A glutamate on a helix near the C-terminus stands out in this site on bacterial 4-hydroxybenzoyl-CoA thioesterase, offering a negative charge beside a nonpolar patch of alanine, leucine and methionine. The binder is a nanobody, and both chains are numbered sequentially rather than by an antibody scheme. Every structure and effect described here is a prediction, and none rests on binding measurements.

Target sequence: MKEGHKMTPHLHKVQYYETDQMQIVHHSNYIRWFEEARTHLLDEMGFGYHEMEAAGILIPVLSVQADYKSMVRFGESVQIEISVGVFTGVKMTLHYSVVDAESGEVRAVGESAHAFLDKENYRPLSLKRRHKELYALFLNLKQQSDNEEKGAL

Starting nanobody: QVQLQESGGGLVQAGGSLRLSCAASGSGFRFLPMGWYRQAPGKQRELVAAITQEKEEVYANSVKGRFTISRDNAANTVYLQMNSLKPEDTAVYYCNVYAISSGRRLGKYWGQGTQVTVSS

Here is the predicted structure of the unmutated complex.
């Protein structure tokens, strides 16, 4: 099966320290899983955080949100699926889906918002001017995400 | 496996034109941005132009107005029309594509390179 619009699923096995007395994952851990998925995507693109910083680009998180659909428990595994939502070259949002690795049930969804900043002066920068390769790649990933949403309707 | 077949390089006088092409193939792959890089002797490889599946184009500042990138999605082929060539355009030009495999792995792939030489 080809879901050519979804990139680079990140598999995570729930650890005991992520859970409470009832072995239910504490809601804060989902935010960490979103970061893991984001880092994995950037690494596969060839533009991990180290490479971005060497290029003079910072990508701060401006906001993050999660919507919890059902509980995840110790010993379970999830896949964190990531897609590009908004992308302007100056701002970007990423969408996350936490999917049970065995059943396929959506356990949570989320979104993070990001800016691209100049490392030296912390002002917004345009990827279209400052890193054209990365700009083209994110733009194409957004185009794929837009097409997937239309196909799903 | 992704295979890239480049053509169109050569020797040309300043002010002349060349057209590069690169056909991408690979069973089970879908091609995302395609583009061209160049590397002159003693210099780092640099982006010349890239084009998305929906044909959004980006260009290096040094080639804007002189070079035009285009693609044929049915043939998975990217083209670079190089006009008003200058001696500083002399370099090996590499086709570059990003592609997603059937296993949903993103990869970056390079052609063998084609020499473009612009004489004064």
């Amino acid at each position: 099966m080809k879901e050519g619009h979804k990139m680079t699923p990140h598999l995570h096995k729930v650890q005991y320290y992520e859970t409470d007395q009832m072995q239910i994952v504490h809601h804060s851990n989902y935010i960490r899983w979103f970061e893991e998925a984001r880092t994995h995507l950037l690494d596969e693109m060839g533009f991990g955080y180290h490479e971005m910083e060497a290029a003079g680009i910072l990508i701060p998180v401006l906001s993050v949100q999660a919507d919890y659909k059902s509980m995840v428990r110790f010993g379970e595994s999830v896949q964190i699926e990531i897609s590009v939502g908004v992308f302007t070259g100056v701002k970007m949002t990423l969408h996350y889906s936490v999917v049970d690795a065995e059943s396929g049930e959506v356990r949570a969804v989320g979104e993070s918002a990001h800016a691209f900043l100049d490392k030296e002066n912390y002002r917004p920068l345009s990827l279209k001017r400052r890193h054209k390769e990365l700009y083209a790649l994110f733009l194409n990933l957004k185009q794929q995400s837009d097409n997937e949403e239309k196909g799903a309707l | 496996q992704v295979q890239l077949q480049e053509s169109g390089g050569g020797l040309v006088q300043a002010g002349g034109s060349l057209r590069l092409s690169c056909a991408a193939s690979g069973s089970g792959f879908r091609f995302l941005p395609m583009g061209w890089y160049r590397q002159a002797p003693g210099k780092q490889r640099e982006l010349v132009a890239a084009i998305t599946q929906e044909k959004e184009e980006v260009y290096a500042n040094s080639v804007k107005g002189r070079f035009t990138i285009s693609r044929d999605n049915a043939a998975n082929t990217v083209y670079l029309q190089m006009n008003s060539l200058k001696p500083e355009d002399t370099a090996v030009y590499y086709c570059n594509v990003y592609a997603i495999s059937s296993g949903r792995r993103l990869g970056k792939y390079w052609g063998q390179g084609t020499q473009v030489t612009v004489s004064s």

That glutamate, the target's Glu133, forms hydrogen bonds with the binder's Tyr37 and Tyr98 and a salt bridge with its Lys108. CDR1 and CDR2 lie along the same helical stretch, around target Asn140 and Gln143, while CDR3 reaches target Met7, Glu44 and Met45. Each mutant is built from and compared with the reference, the best design so far. Substitutions always refer to the binder.

E54D, in CDR2, leaves predicted binding essentially unchanged. Aspartate keeps the backbone hydrogen bond and packing with target Gln143 but, being shorter, loses the hydrogen bond to Asn147. That bond appears dispensable, though a new one from the backbone of binder Gly28 to target His5 may compensate. The starting design remains the reference.

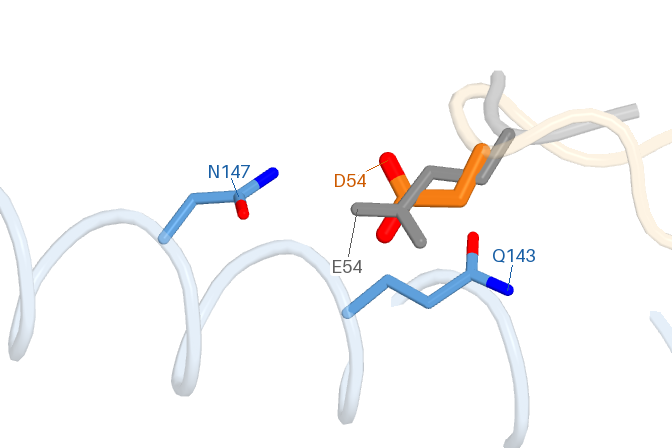
E54D beside target Gln143 and Asn147, with the old side chain in gray, the new one in orange and target residues in blue. Throughout, dashed lines are the polar contacts of just the one model drawn; the discussion ignores those that don't recur across predictions.

L32N, E54A and L106N together bring a large predicted loss. The mutant cannot be placed reliably on the target. In the reference, CDR1's Leu32 rests against target Asn140, and CDR3's Leu106 against Met7, Met45 and Leu137. Making both leucines polar plausibly weakens that packing, though the removal of Glu54's carboxylate may also contribute.

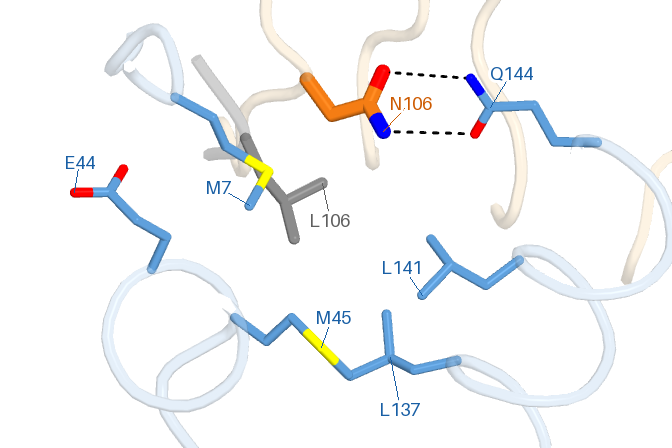
L106N among target Met7, Glu44, Met45, Leu137, Leu141 and Gln144.

G28E with L106V is expected to reduce affinity sharply. Glu28 replaces a CDR1 glycine that had no stable contact, and its backbone bonds to target His5. Val106 retains target Met7 and Met45 and adds packing and a backbone hydrogen bond with Glu44, but no longer reaches Leu137. A shorter side chain or a less flexible CDR1 could be responsible; the contacts alone hardly explain so large a drop.

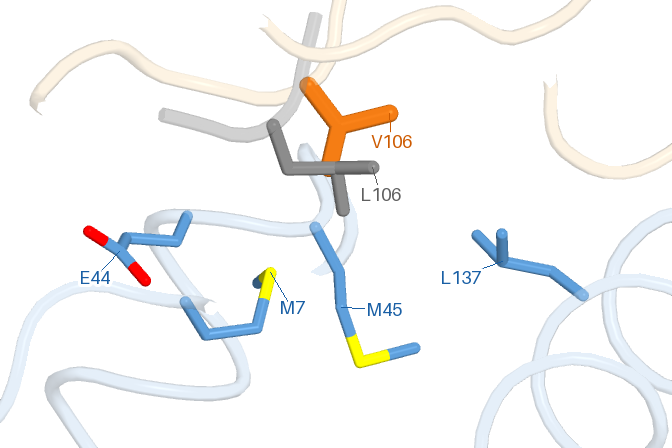
L106V with target Met7, Glu44, Met45 and Leu137.

G28W alone is predicted to be highly damaging. No dependable binding mode emerges, even though binder Gly28 has no lasting contact to lose. The loop may need glycine's backbone freedom or lack room for a side chain, either of which would also fit the mutant containing G28E.

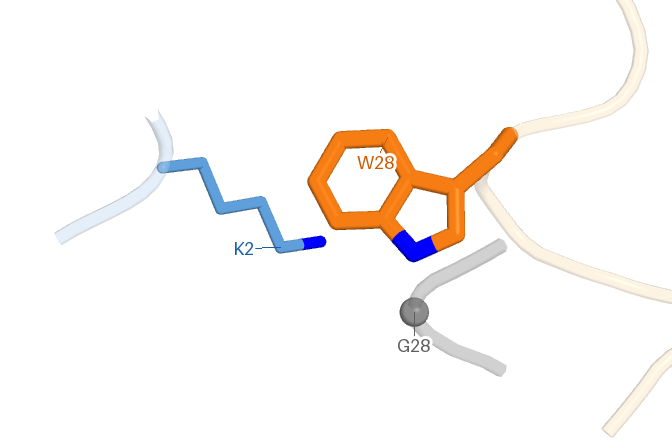
G28W near target Lys2, overlaid on the reference pose.

Combining P33E, E54Q and R105Q gives a far poorer predicted binder. Its position on the target is uncertain. Pro33 in CDR1 normally sits against target Ala136, Leu137 and Asn140, a largely nonpolar spot likely to disfavor a carboxylate. In CDR3, glutamine cannot reproduce Arg105's salt bridge to target Glu44. Neither effect can be separated from that of Gln54.

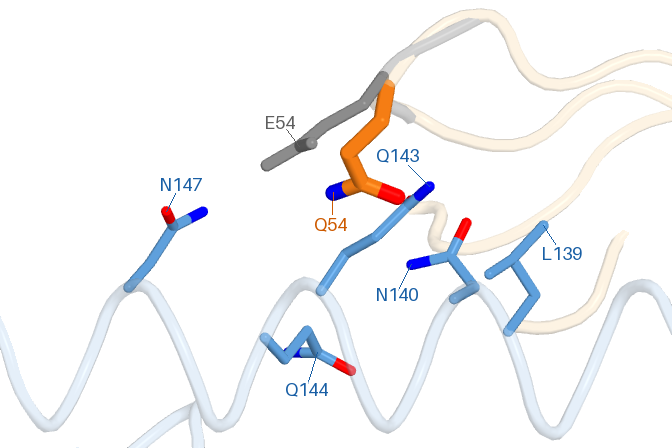
E54Q overlaid on the reference pose, with target Leu139, Asn140, Gln143, Gln144 and Asn147.

P33I, E54L and L106F are jointly predicted to impair binding severely. The model settles on no clear arrangement. Isoleucine branches close to the backbone, Leu54 cannot make the side-chain hydrogen bond to target Asn147, and phenylalanine puts a rigid ring between the target's methionines. Any of these might interfere, so added hydrophobicity is no guarantee of fit.

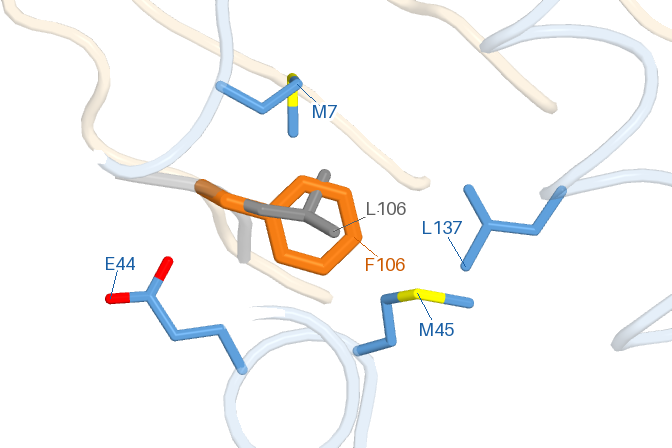
L106F overlaid on the reference pose, with target Met7, Glu44, Met45 and Leu137.

For R104A with L106Y, both in CDR3, the predicted loss is large. Ala104 still bonds through its backbone to target Thr8 and now touches Pro9. Tyr106 keeps target Met7 and Met45, gives up Leu137, and adds Thr8, Leu41 and Leu141, while binder Ile100 loses Met7. The ring may find its new partners at the expense of the surrounding loop, although the missing arginine could matter too.

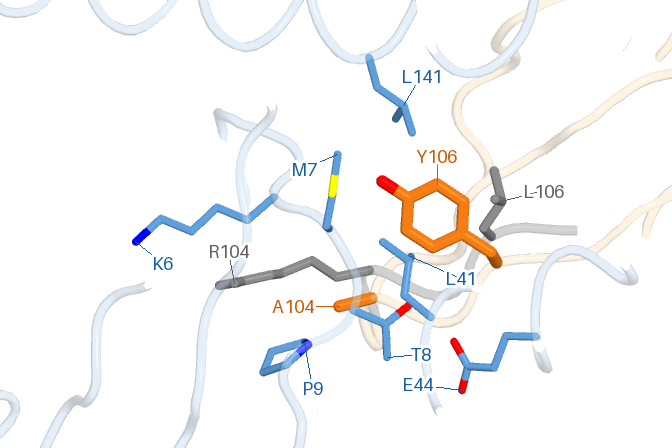
R104A and L106Y with target Lys6, Met7, Thr8, Pro9, Leu41, Glu44 and Leu141.

Y98R paired with L106N is expected to reduce affinity greatly. The complex has no well-defined geometry. Arginine might seem a natural partner for target Glu133, but CDR3's Tyr98 both bonds to that residue and covers Leu137. With Leu106 also made polar, the target's hydrophobic patch probably loses much of its nonpolar cover.

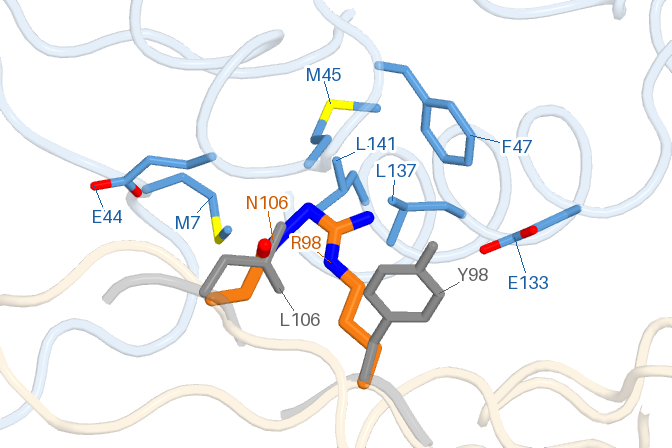
Y98R and L106N overlaid on the reference pose, with target Met7, Glu44, Met45, Phe47, Glu133, Leu137 and Leu141.

E56V with R104E is predicted to be tolerated, with no real gain or loss. Val56 in CDR2 lies against target Leu139 just as glutamate did. Glu104 exchanges the backbone hydrogen bond with target Thr8 for packing and a hydrogen bond with His5. Neither original charge seems essential, which points toward Tyr106 as the likelier problem in the R104A mutant. The starting design is still the reference.

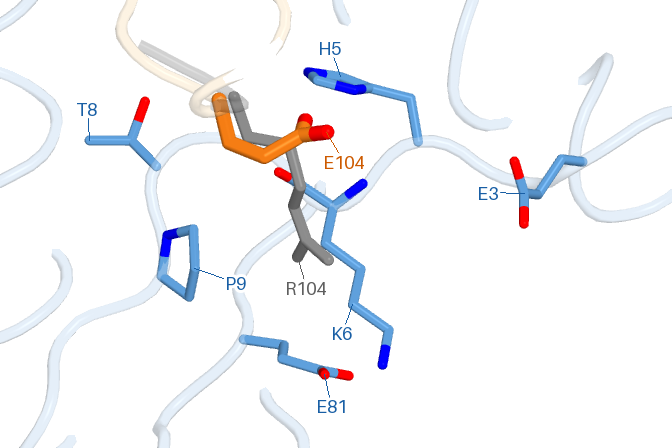
R104E with target Glu3, His5, Lys6, Thr8, Pro9 and Glu81.

E54N, Y98F and S101N together yield a predicted gain. Asn54 preserves the contacts with target Gln143 and Asn147 without a charge. Phe98 loses the hydrogen bond to target Glu133 but still packs against it and Leu137, and Asn101 only grazes the target where serine had no stable contact. The binder shifts: its Phe31 backbone now bonds to target Asn140, its Pro33 leaves Ala136, and its Lys64 is no longer near the like-charged Lys132. No single substitution can be credited, and all are carried into the new reference.

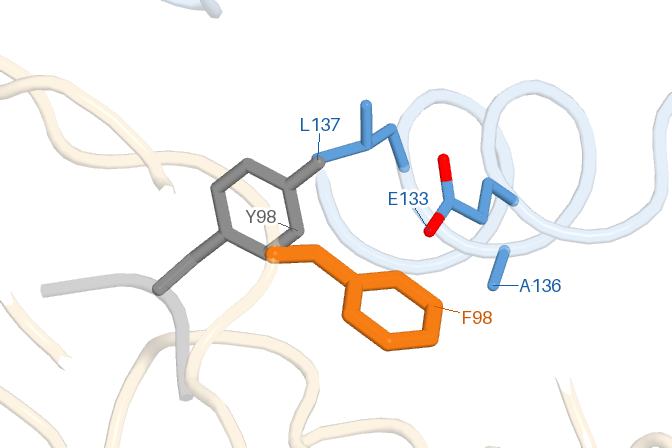
Y98F with target Glu133, Ala136 and Leu137, the earlier binder overlaid on the new pose.

P33L is predicted to improve binding. Leucine keeps proline's contacts with target Leu137 and Asn140, recovers Ala136, and adds a backbone hydrogen bond to Asn140. Unlike proline, it has a backbone NH to donate, and unlike isoleucine, it branches away from the main chain, which may ease the fit. As the pose adjusts, binder Phe31 loses its bond to Asn140, and binder Leu106 gains packing against target Glu44 and Met45. This mutant becomes the reference.

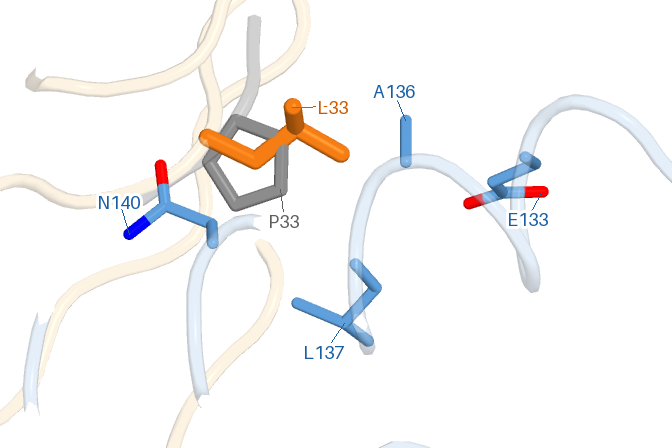
P33L with target Glu133, Ala136, Leu137 and Asn140.

I100V, R105N and L106Y, all in CDR3, make a poorer predicted binder. Val100 only brushes target Met7, which isoleucine packed against. Asn105 settles on target Met7 and Pro9, while Tyr106 leaves Glu44 and Met45 for Leu41 and Leu141. The pose moves, and CDR2 loses contacts with target Gln144 and Tyr135. Tyrosine again reaches toward the same leucines, possibly pulling the binder out of register, but its effect is not isolated.

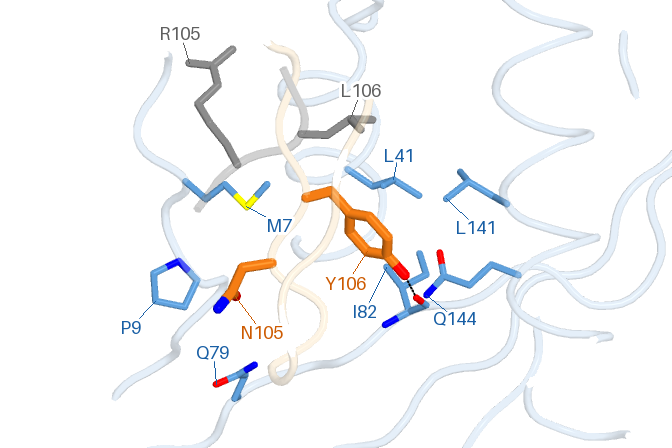
R105N and L106Y with target Met7, Pro9, Leu41, Gln79, Ile82, Leu141 and Gln144.

L33D produces a large predicted loss. No credible docking remains. Aspartate could offer the same backbone NH as leucine, but it would bring a charge against target Ala136 and Leu137, near the acidic Glu133. This single substitution suggests that the position needs a nonpolar side chain, in keeping with the mutant containing P33E.

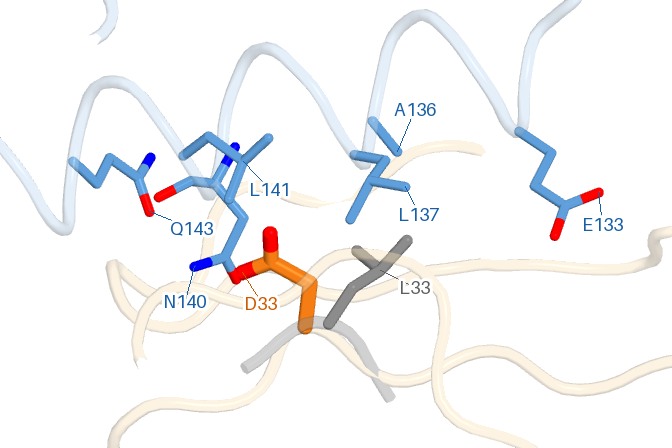
L33D overlaid on the reference pose, with target Glu133, Ala136, Leu137, Asn140, Leu141 and Gln143.

T52P with L106K is predicted to be severely damaging. The binder's placement becomes unreliable. Thr52 in CDR2 packs against target Leu139, Asn140 and Gln143 and hydrogen bonds to Gln143; proline lacks its hydroxyl and constrains the backbone. Lysine could in principle pair with target Glu44, but it also puts a charge where Leu106 covers Met45. Either substitution could be at fault.

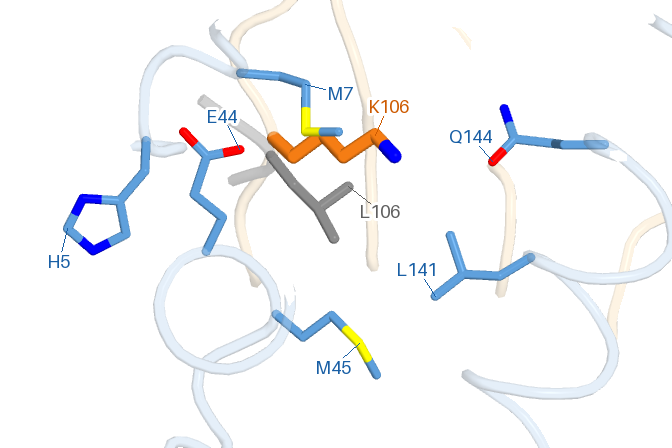
L106K with target His5, Met7, Glu44, Met45, Leu141 and Gln144.

F98Y with G103R is expected to enhance affinity. The restored tyrosine keeps target Leu137, adds packing against Met45, and hydrogen bonds to both Glu133 and the Met45 backbone, linking separate parts of the site. Arg103 replaces a glycine with no stable contact and only skims target Pro9, but binder Arg104 and Arg105 gain bonds to the target backbone at Lys6 and Pro9, respectively. The hydroxyl and a rearranged loop may both help. Both substitutions are kept.

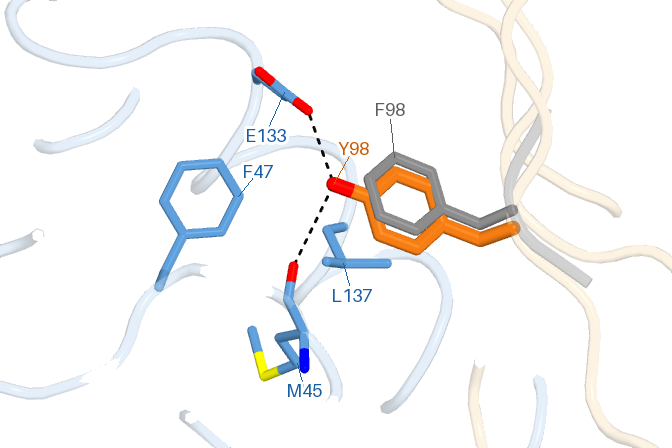
F98Y with target Met45, Phe47, Glu133 and Leu137.

This mutant is the best design overall and a far better predicted binder than the start, with a confidently modelled interface. Its net substitutions are P33L, E54N, S101N and G103R.

Final nanobody: QVQLQESGGGLVQAGGSLRLSCAASGSGFRFLLMGWYRQAPGKQRELVAAITQNKEEVYANSVKGRFTISRDNAANTVYLQMNSLKPEDTAVYYCNVYAINSRRRLGKYWGQGTQVTVSS

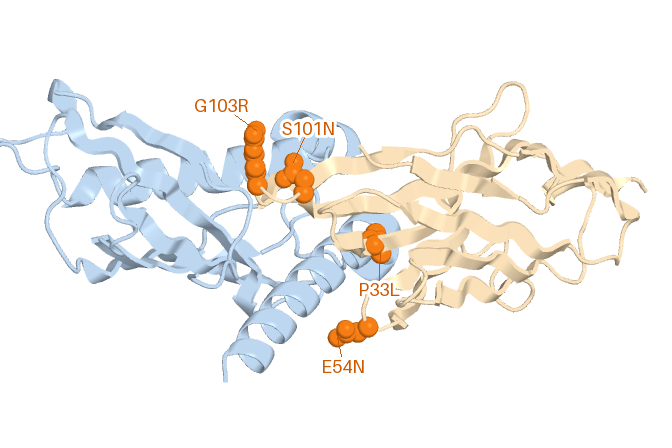
The final complex, with the target in pale blue, the binder in pale orange and side chains that differ from the start as orange spheres.

The predictions favor a binder that covers the target's nonpolar patch and satisfies the polar groups around it. Leucine at binder position 33 suits target Ala136 and Leu137 while its backbone bonds to Asn140. An aromatic ring at 98 covers Leu137, with tyrosine also joining binder Tyr37 and Lys108 around target Glu133. Leucine is the best-supported choice at 106, against target Met45: every mutant replacing it fares worse, although each carries other substitutions.

Along the helix, the favored design uses small polar Thr52 and the amides Gln53 and Asn54 to engage target Asn140, Gln143 and Gln144. At the edges, binder Arg30, Arg104 and Arg105 pair with target Glu148, Glu81 and Glu44, respectively, though positions 54, 56 and 104 show some latitude in the starting background. The predictions argue most directly against an acidic residue at 33 and bulk in place of Gly28, and more tentatively against polar, charged or aromatic residues at 106, arginine at 98 and proline at 52.